# Antibody Fv substitutions against a Planctomycetota DUF4258 domain-containing protein

Target sequence: MNLHDALIDWDEPDDENSNTGHIAEHGLTPDEVESALFDGDTTFDVSDSSGRPIAFGKTVTGRFIAIVFEVLNIADPLIVRPITAYEVSEPRK

Starting Fv, with heavy (H:) and light (L:) chains each numbered sequentially: VH: QVQLQESGAEVMKPGASVKISCKATGYTFRRYYMEWVKQRPGHGLEWIGEINPKSGNTYYNEKFKGKATFTADTSSNTAYMQLSSLTSEDSAVYYCARMSFTNAYWGQGTTLTVSS VL: DIELTQSPATLSVTPGDSVSLSCRASQSISLFLHWYQQKSHESPRLLIKYATSLQSGIPSRFSGSGSGTDFTLSINSVETEDFGMYFCQQFLSRPYTFGGGTKLEIK

Predicted starting complex, target first:
């Protein structure tokens, strides 16, 4: 199960409290986050702190990341908004 | 228009193997996992596992490891499930399906009967 | 594995009645739940996606609600074409699992 059909909702890079800014604080780009969201091996869980969905996936650049996101629209089109993302240790092989 | 066409019904003897096909049309085959689901009367729906047609990566429900083997042929847009060492417990309807956040498309089902 | 428990197992109603079908997850699955209808000798048909969103082409008498662990499929004014089996399915984590189903039958 993956999100490759989704449109990803990104703020302008210079917007205050932008999600592009939040992921940039962790050294990640929108392209990296999208590649992990669109990866077929990406898994999902629920954030303990926020109740939001979390995706765990590998970027095309070889990084394993966690992505906290929300679903803004489920159909026509599917729209997903990344809230934040950060690199994490890949679980056992 | 998404369509999944499965191979026809099979009658098999215990101990044999069978290969069920699922031909996909109406979408980009390699972009979506193909799911396999078993349905027996009284046992509901059981997820067997899935294959990524692009990479060939497979994920099996632990209950079906060693029983089911998935392959996919991107040149023919066809997914396959092989069931080995058949027993009467393998008698069921088997579905291929394409599932996502926004949709689920199901094959028509393949009835497998395993009898002596 | 995430278990989905559907109740009741059978629901006998007269056309025109309104009904609710329950699906309960053994752990939180957020909104990662689909509802399916399956009529006799047919493949499952998606009714409600992502717990609450009505699938295109499905009559508006169907609705889904809930999140986390408790989910409900509601049918306002059941029609004769609605009789059959109803399944919930979680798609949060592998192995994906289905509820045992609720049979909606004519009284």
């Amino acid at each position: 199960m993956n999100l490759h059909d989704a449109l990803i909702d990104w703020d302008e890079p210079d917007d205050e409290n932008s999600n592009t800014g939040h992921i940039a604080e962790h050294g990640l780009t929108p392209d990296e986050v999208e590649s992990a969201l669109f990866d077929g091996d990406t898994t999902f869980d629920v954030s303990d702190s926020s109740g939001r969905p979390i995706a765990f996936g590998k970027t095309v650049t070889g990084r394993f990341i966690a992505i906290v996101f929300e679903v803004l629209n489920i159909a026509d089109p599917l729209i997903v908004r990344p809230i934040t993302a950060y690199e994490v240790s890949e679980p056992r092989k | 228009q998404v369509q999944l066409q499965e191979s026809g019904a099979e009658v098999m003897k215990p101990g044999a193997s069978v290969k069920i096909s699922c031909k996909a049309t109406g979408y980009t085959f390699r972009r979506y996992y193909m799911e396999w689901v078993k349905q027996r009367p009284g046992h509901g729906l059981e997820w067997i596992g899935e294959i990524n047609p692009k990479s060939g990566n497979t994920y099996y429900n632990e209950k079906f490891k060693g029983k089911a083997t998935f392959t996919a042929d991107t040149s023919s847009n066809t997914a396959y499930m092989q069931l080995s060492s058949l027993t009467s417990e393998d008698s069921a309807v088997y579905y291929c399906a394409r599932m996502s956040f926004t949709n689920a498309y199901w094959g028509q089902g393949t009835t497998l009967t395993v009898s002596s | 594995d995430i278990e989905l428990t559907q109740s009741p197992a059978t629901l006998s109603v007269t056309p025109g009645d309104s009904v609710s079908l329950s699906c309960r997850a053994s752990q939180s699955i957020s909104l990662f739940l689909h509802w399916y209808q399956q009529k006799s000798h047919e493949s499952p048909r998606l009714l409600i996606k992502y717990a609450t969103s009505l699938q295109s082409g499905i009559p508006s008498r169907f609705s889904g609600s809930g999140s986390g662990t408790d989910f409900t499929l509601s049918i306002n004014s059941v029609e004769t074409e609605d009789f059959g089996m109803y399944f919930c399915q979680q798609f949060l984590s592998r192995p994906y699992t289905f509820g045992g189903g609720t049979k909606l039958e004519i009284k």

All structures and binding effects here are computed estimates that await experimental confirmation.

## H:serine 100 to threonine

With H:serine 100 to threonine, the binder is predicted to bind much as before. Either side chain only grazes target Met1 from CDR-H3. H:Phe101 and L:Ser53 lose their packing on target Ile74, and L:Phe32 on target Phe44, without evident cost. The starting design remains the baseline.

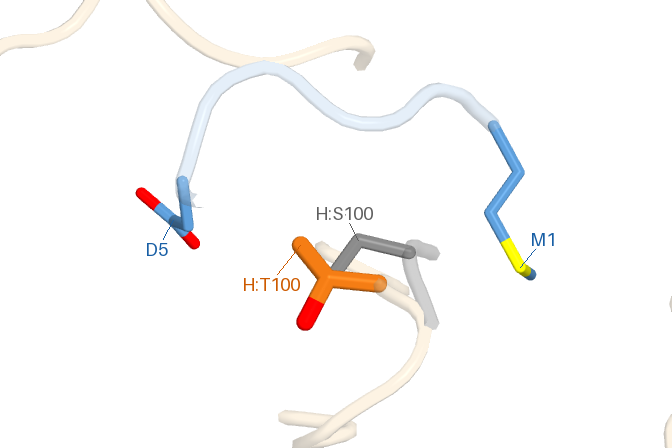
H:serine 100 to threonine near target Met1 and Asp5, with the old side chain gray, the new one orange and target residues blue. Throughout, dashed lines are the polar contacts of just the one model drawn; some don't hold up in repeat predictions, and the text doesn't count them.

## L:leucine 92 to glutamine

L:leucine 92 to glutamine, in CDR-L3, disfavors predicted binding. Leucine packs against target strand residues Phe44 and Asp45, whereas the mutant has no reliable pose. A polar amide probably substitutes poorly for leucine's compact, nonpolar shape. Leucine stays.

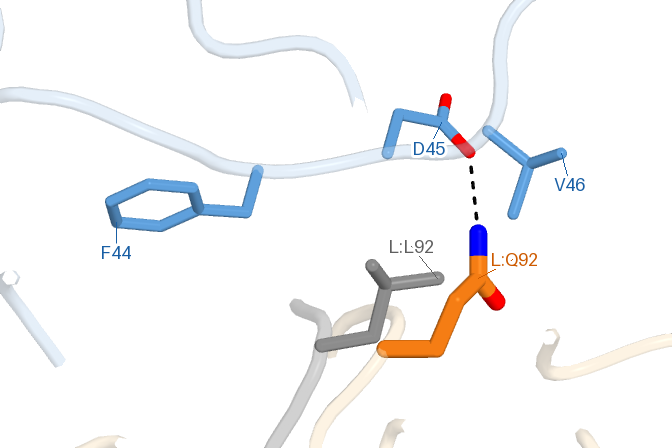
L:leucine 92 to glutamine beside target Phe44, Asp45 and Val46.

## L:serine 30 to asparagine

Predicted binding, given L:serine 30 to asparagine, rises. In CDR-L1, serine merely brushes target Val46 and Gly51, but asparagine hydrogen-bonds to the Gly51 backbone. The longer side chain apparently brings a polar group within reach. This mutant becomes the baseline.

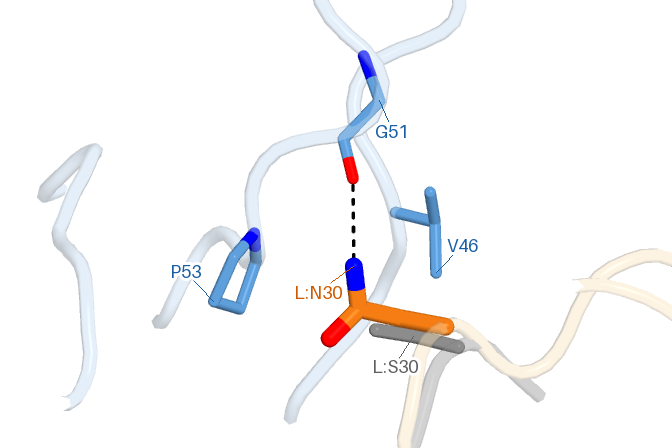
L:serine 30 to asparagine with target Val46, Gly51 and Pro53.

## H:serine 100 to proline

With H:serine 100 to proline, the binder is expected to bind far less avidly. Serine has little contact with target Met1 to lose, yet the mutant's placement becomes uncertain. Since threonine is tolerated, proline's rigid ring and missing backbone NH may distort CDR-H3. The baseline stands.

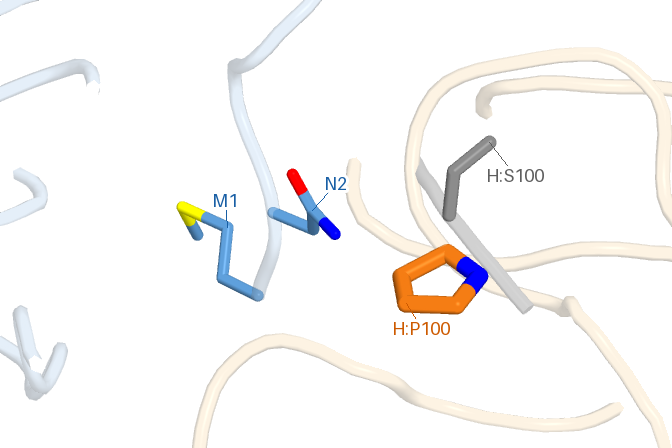
H:serine 100 to proline near target Met1 and Asn2.

## L:tyrosine 50 to leucine

L:tyrosine 50 to leucine, in CDR-L2, strongly disfavors modelled binding. Tyrosine rests against target Val71 and Ile74, and no dependable pose emerges with leucine. Hydrophobicity alone seems insufficient here, so tyrosine is kept.

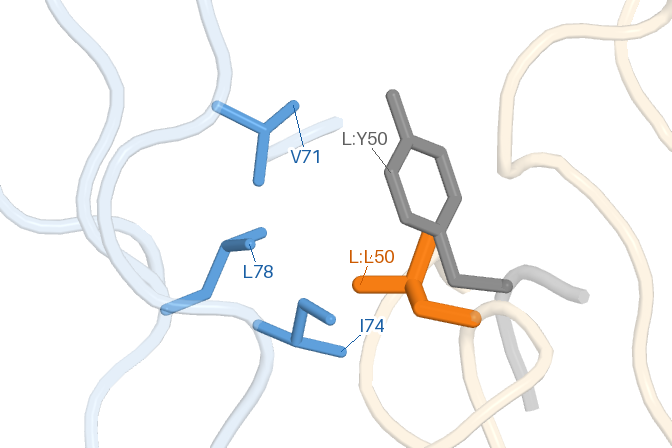
L:tyrosine 50 to leucine facing target Val71, Ile74 and Leu78.

## L:isoleucine 29 to serine

Computed binding, given L:isoleucine 29 to serine, drops sharply. Isoleucine only skims target Val46, which hardly explains why the mutant cannot be placed with confidence. Its hydrophobic bulk may support CDR-L1 from within. The substitution is discarded.

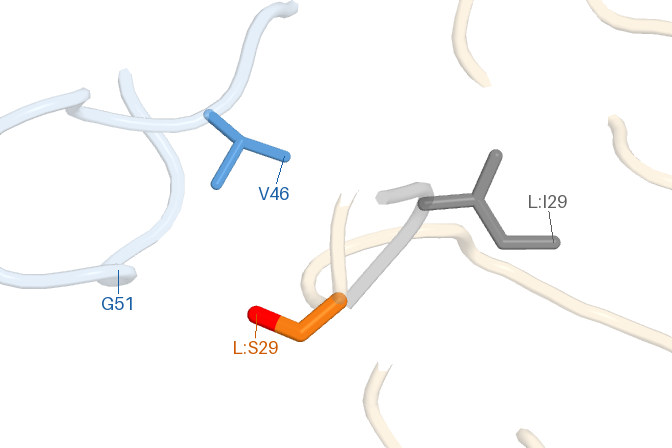
L:isoleucine 29 to serine, overlaid on the earlier design's pose, near target Val46 and Gly51.

## L:arginine 94 to tyrosine

With L:arginine 94 to tyrosine, the binder is predicted to bind much less avidly. The CDR-L3 arginine lightly touches target Met1, Gly40 and Thr43, while tyrosine packs on Thr43. H:Tyr33 gains packing on target Asn2 but loses its hydrogen bond to Asp41. That loss, or removing positive charge near an acidic loop, may outweigh the added packing. Arginine stays.

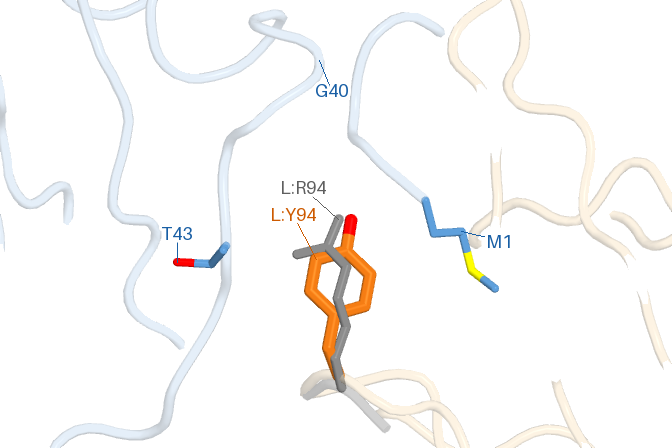
L:arginine 94 to tyrosine among target Met1, Gly40 and Thr43.

## L:asparagine 30 to tyrosine and L:phenylalanine 32 to methionine

Together, L:asparagine 30 to tyrosine and L:phenylalanine 32 to methionine heavily disfavor predicted binding. In the baseline, these CDR-L1 residues respectively bond to the target Gly51 backbone and pack on Phe44 and Pro53. The mutant's binding mode is unresolved, and either substitution could be responsible. Neither is kept.

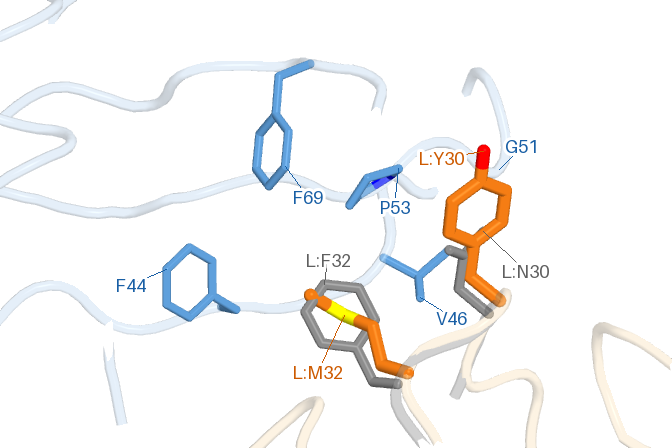
L:asparagine 30 to tyrosine and L:phenylalanine 32 to methionine, with target Phe44, Val46, Gly51, Pro53 and Phe69.

## H:serine 55 to aspartate

Expected binding, given H:serine 55 to aspartate, stays about level. The CDR-H2 serine sits at the fringe of target Asp41, and aspartate makes no lasting contact. The position may be peripheral enough for the like charges to avoid each other. The baseline is unchanged.

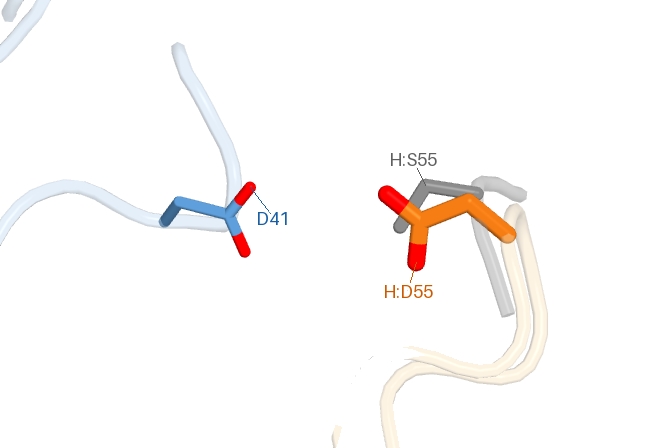
H:serine 55 to aspartate near target Asp41.

## L:leucine 92 to phenylalanine

With L:leucine 92 to phenylalanine, the modelled binder binds far less avidly. The baseline leucine lies along target Phe44, Asp45 and Val46, while the mutant finds no convincing pose. Alongside the glutamine result, this suggests that shape matters as well as hydrophobicity. Leucine is retained.

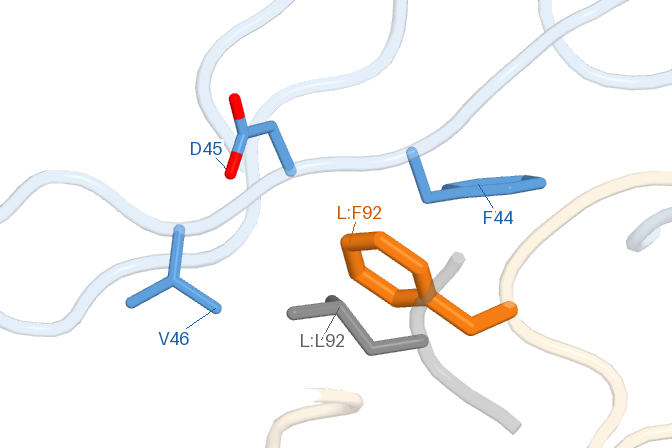
L:leucine 92 to phenylalanine beside target Phe44, Asp45 and Val46.

## H:methionine 99 to phenylalanine

H:methionine 99 to phenylalanine, in CDR-H3, favors predicted binding. Both side chains pack on target Met1, so no new partner explains the gain. A stiffer aromatic ring may fit that methionine better or steady the binder's loop. This mutant is the new baseline.

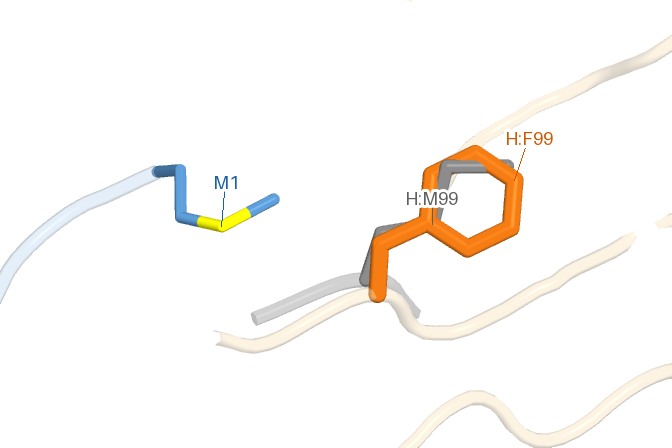
H:methionine 99 to phenylalanine against target Met1.

## L:tyrosine 50 to phenylalanine and L:leucine 92 to phenylalanine

Computed binding, given L:tyrosine 50 to phenylalanine and L:leucine 92 to phenylalanine, drops steeply. The original residues cover target Val71 and Ile74, and Phe44 through Val46, respectively; the mutant's pose is uncertain. L:Phe92 is already damaging alone, so the value of the tyrosine hydroxyl remains unknown. Both substitutions are dropped.

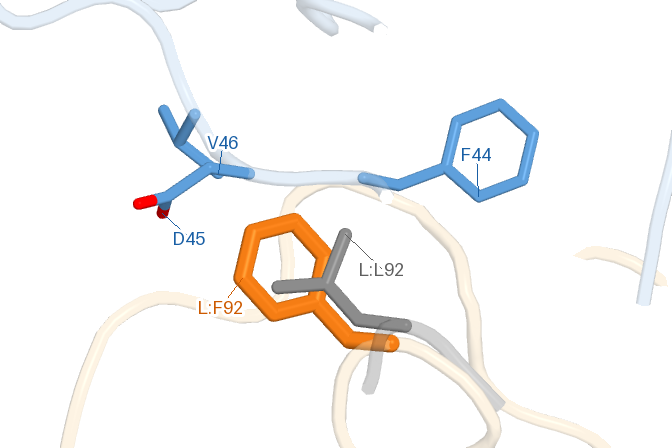
L:leucine 92 to phenylalanine, superimposed on the earlier design's pose, with target Phe44, Asp45 and Val46.

## L:isoleucine 29 to aspartate

With L:isoleucine 29 to aspartate, the binder is expected to bind much less avidly. A glancing contact with target Val46 gives way to an ill-defined complex. As with serine, a small polar residue probably cannot supply the hydrophobic support CDR-L1 needs. Isoleucine stays.

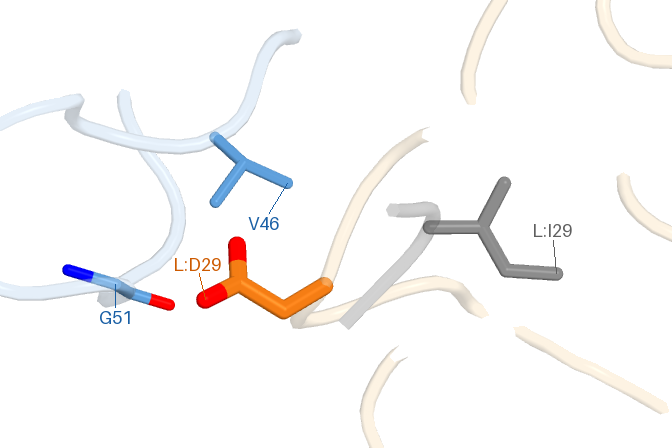
L:isoleucine 29 to aspartate, placed on the earlier design's pose, near target Val46 and Gly51.

## L:phenylalanine 32 to methionine and L:arginine 94 to glutamate

Combined, L:phenylalanine 32 to methionine and L:arginine 94 to glutamate strongly disfavor modelled binding. Phenylalanine packs on target Phe44 and Pro53, and arginine brushes Met1 and Thr43; the mutant cannot be positioned reliably. Losing the ring or reversing the charge near an acidic loop could each hurt, but their effects are not separated. The baseline holds.

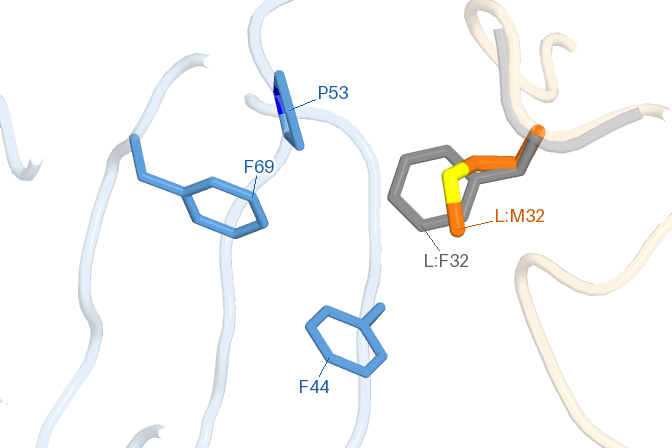
L:phenylalanine 32 to methionine, overlaid on the earlier design's pose, with target Phe44, Pro53 and Phe69.

## L:tyrosine 50 to arginine and L:leucine 92 to phenylalanine

Predicted binding, given L:tyrosine 50 to arginine and L:leucine 92 to phenylalanine, falls markedly. The substitutions replace the residues packing on target Val71 and Ile74 and on Phe44 through Val46, leaving no trustworthy pose. L:Phe92 could account for this alone, obscuring arginine's effect. Neither carries forward.

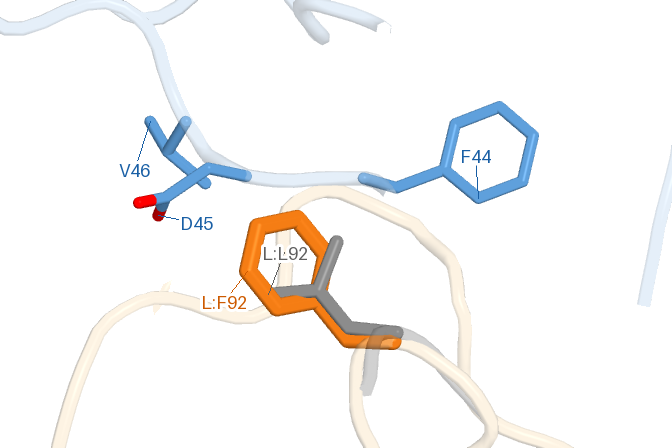
L:leucine 92 to phenylalanine, set on the earlier design's pose, beside target Phe44, Asp45 and Val46.

## L:tyrosine 50 to arginine

With L:tyrosine 50 to arginine alone, the binder is predicted to bind far less avidly. Tyrosine's packing on target Val71 and Ile74 again gives way to an uncertain pose. Neither charged arginine nor aliphatic leucine replaces it, suggesting that this nonpolar patch prefers a flat aromatic ring. Tyrosine remains.

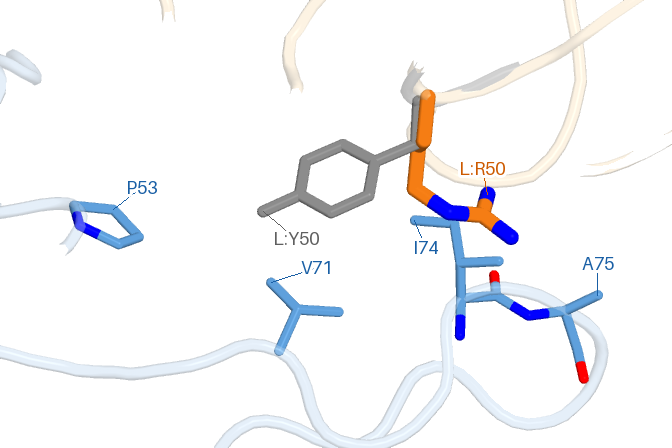
L:tyrosine 50 to arginine, superimposed on the earlier design's pose, with target Pro53, Val71, Ile74 and Ala75.

## H:tyrosine 33 to asparagine and H:threonine 102 to isoleucine

Together, H:tyrosine 33 to asparagine and H:threonine 102 to isoleucine favor computed binding. In CDR-H1, asparagine preserves tyrosine's packing and backbone hydrogen bond at target Gly40. In CDR-H3, isoleucine keeps threonine's packing on target Ile74 and Leu78 and adds Asp5.

Elsewhere, H:Asn52 now bonds to target Asp39 and packs on Gly40, and H:Arg31 gains a backbone hydrogen bond to target Asn2. H:Tyr32 loses packing on target His4, and H:Phe101 on Ile74. The smaller H:Asn33 may let the acidic loop approach, while isoleucine may better suit its nonpolar neighbors, but neither can be credited alone. Both are kept.

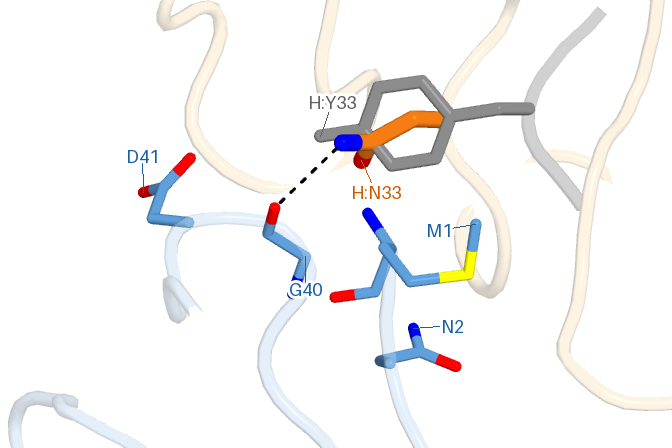
H:tyrosine 33 to asparagine with target Met1, Asn2, Gly40 and Asp41.

## The final design

This last mutant is the best overall, carrying H:Asn33, H:Phe99, H:Ile102 and L:Asn30. It is predicted to bind far better than the starting design, with a confidently modelled interface.

Final sequence: VH: QVQLQESGAEVMKPGASVKISCKATGYTFRRYNMEWVKQRPGHGLEWIGEINPKSGNTYYNEKFKGKATFTADTSSNTAYMQLSSLTSEDSAVYYCARFSFINAYWGQGTTLTVSS VL: DIELTQSPATLSVTPGDSVSLSCRASQSINLFLHWYQQKSHESPRLLIKYATSLQSGIPSRFSGSGSGTDFTLSINSVETEDFGMYFCQQFLSRPYTFGGGTKLEIK

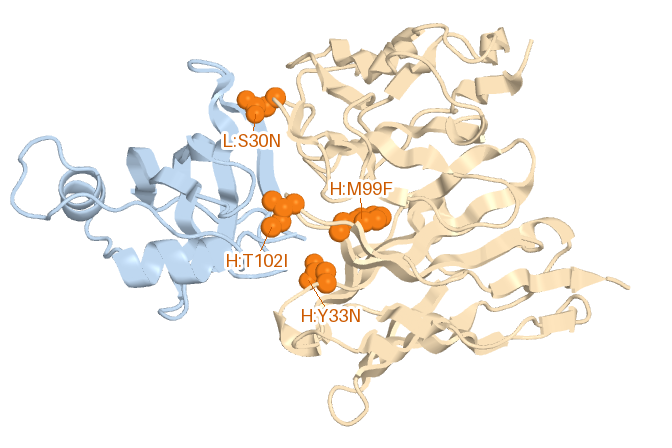
The final complex, with the target pale blue, the binder pale orange and side chains that differ from the start as orange spheres.

## What the predictions favor for this target

The predictions favor well-fitted hydrophobic side chains on the target's nonpolar surfaces. L:Phe32 covers target Phe44 and Pro53, L:Leu92 follows Phe44 through Val46, and L:Tyr50 meets Val71 and Ile74. H:Ile102 reaches target Ile74 and Leu78, while the aromatic H:Phe101 and L:Phe91 pack on Met1. Phenylalanine is also preferred at H:99, although it is not among the final model's contacts.

Polar sites favor hydrogen-bonding partners. L:Asn30 bonds to the target Gly51 backbone, and H:Asn33 and L:Arg94 to that of Gly40. H:Asn52, H:Ser55, H:Asn57 and H:Tyr59 surround target Asp41, while H:Arg31 and H:Tyr32 engage Asn2, His4 and Asp5. Many of these roles rest on modelled contacts alone.

The predictions argue against glutamine or phenylalanine at L:92, leucine or arginine at L:50, tyrosine at L:94, and both combinations containing L:Met32. They also disfavor small polar residues at L:29 and proline at H:100, positions that scarcely contact the target but probably help shape the binding loops.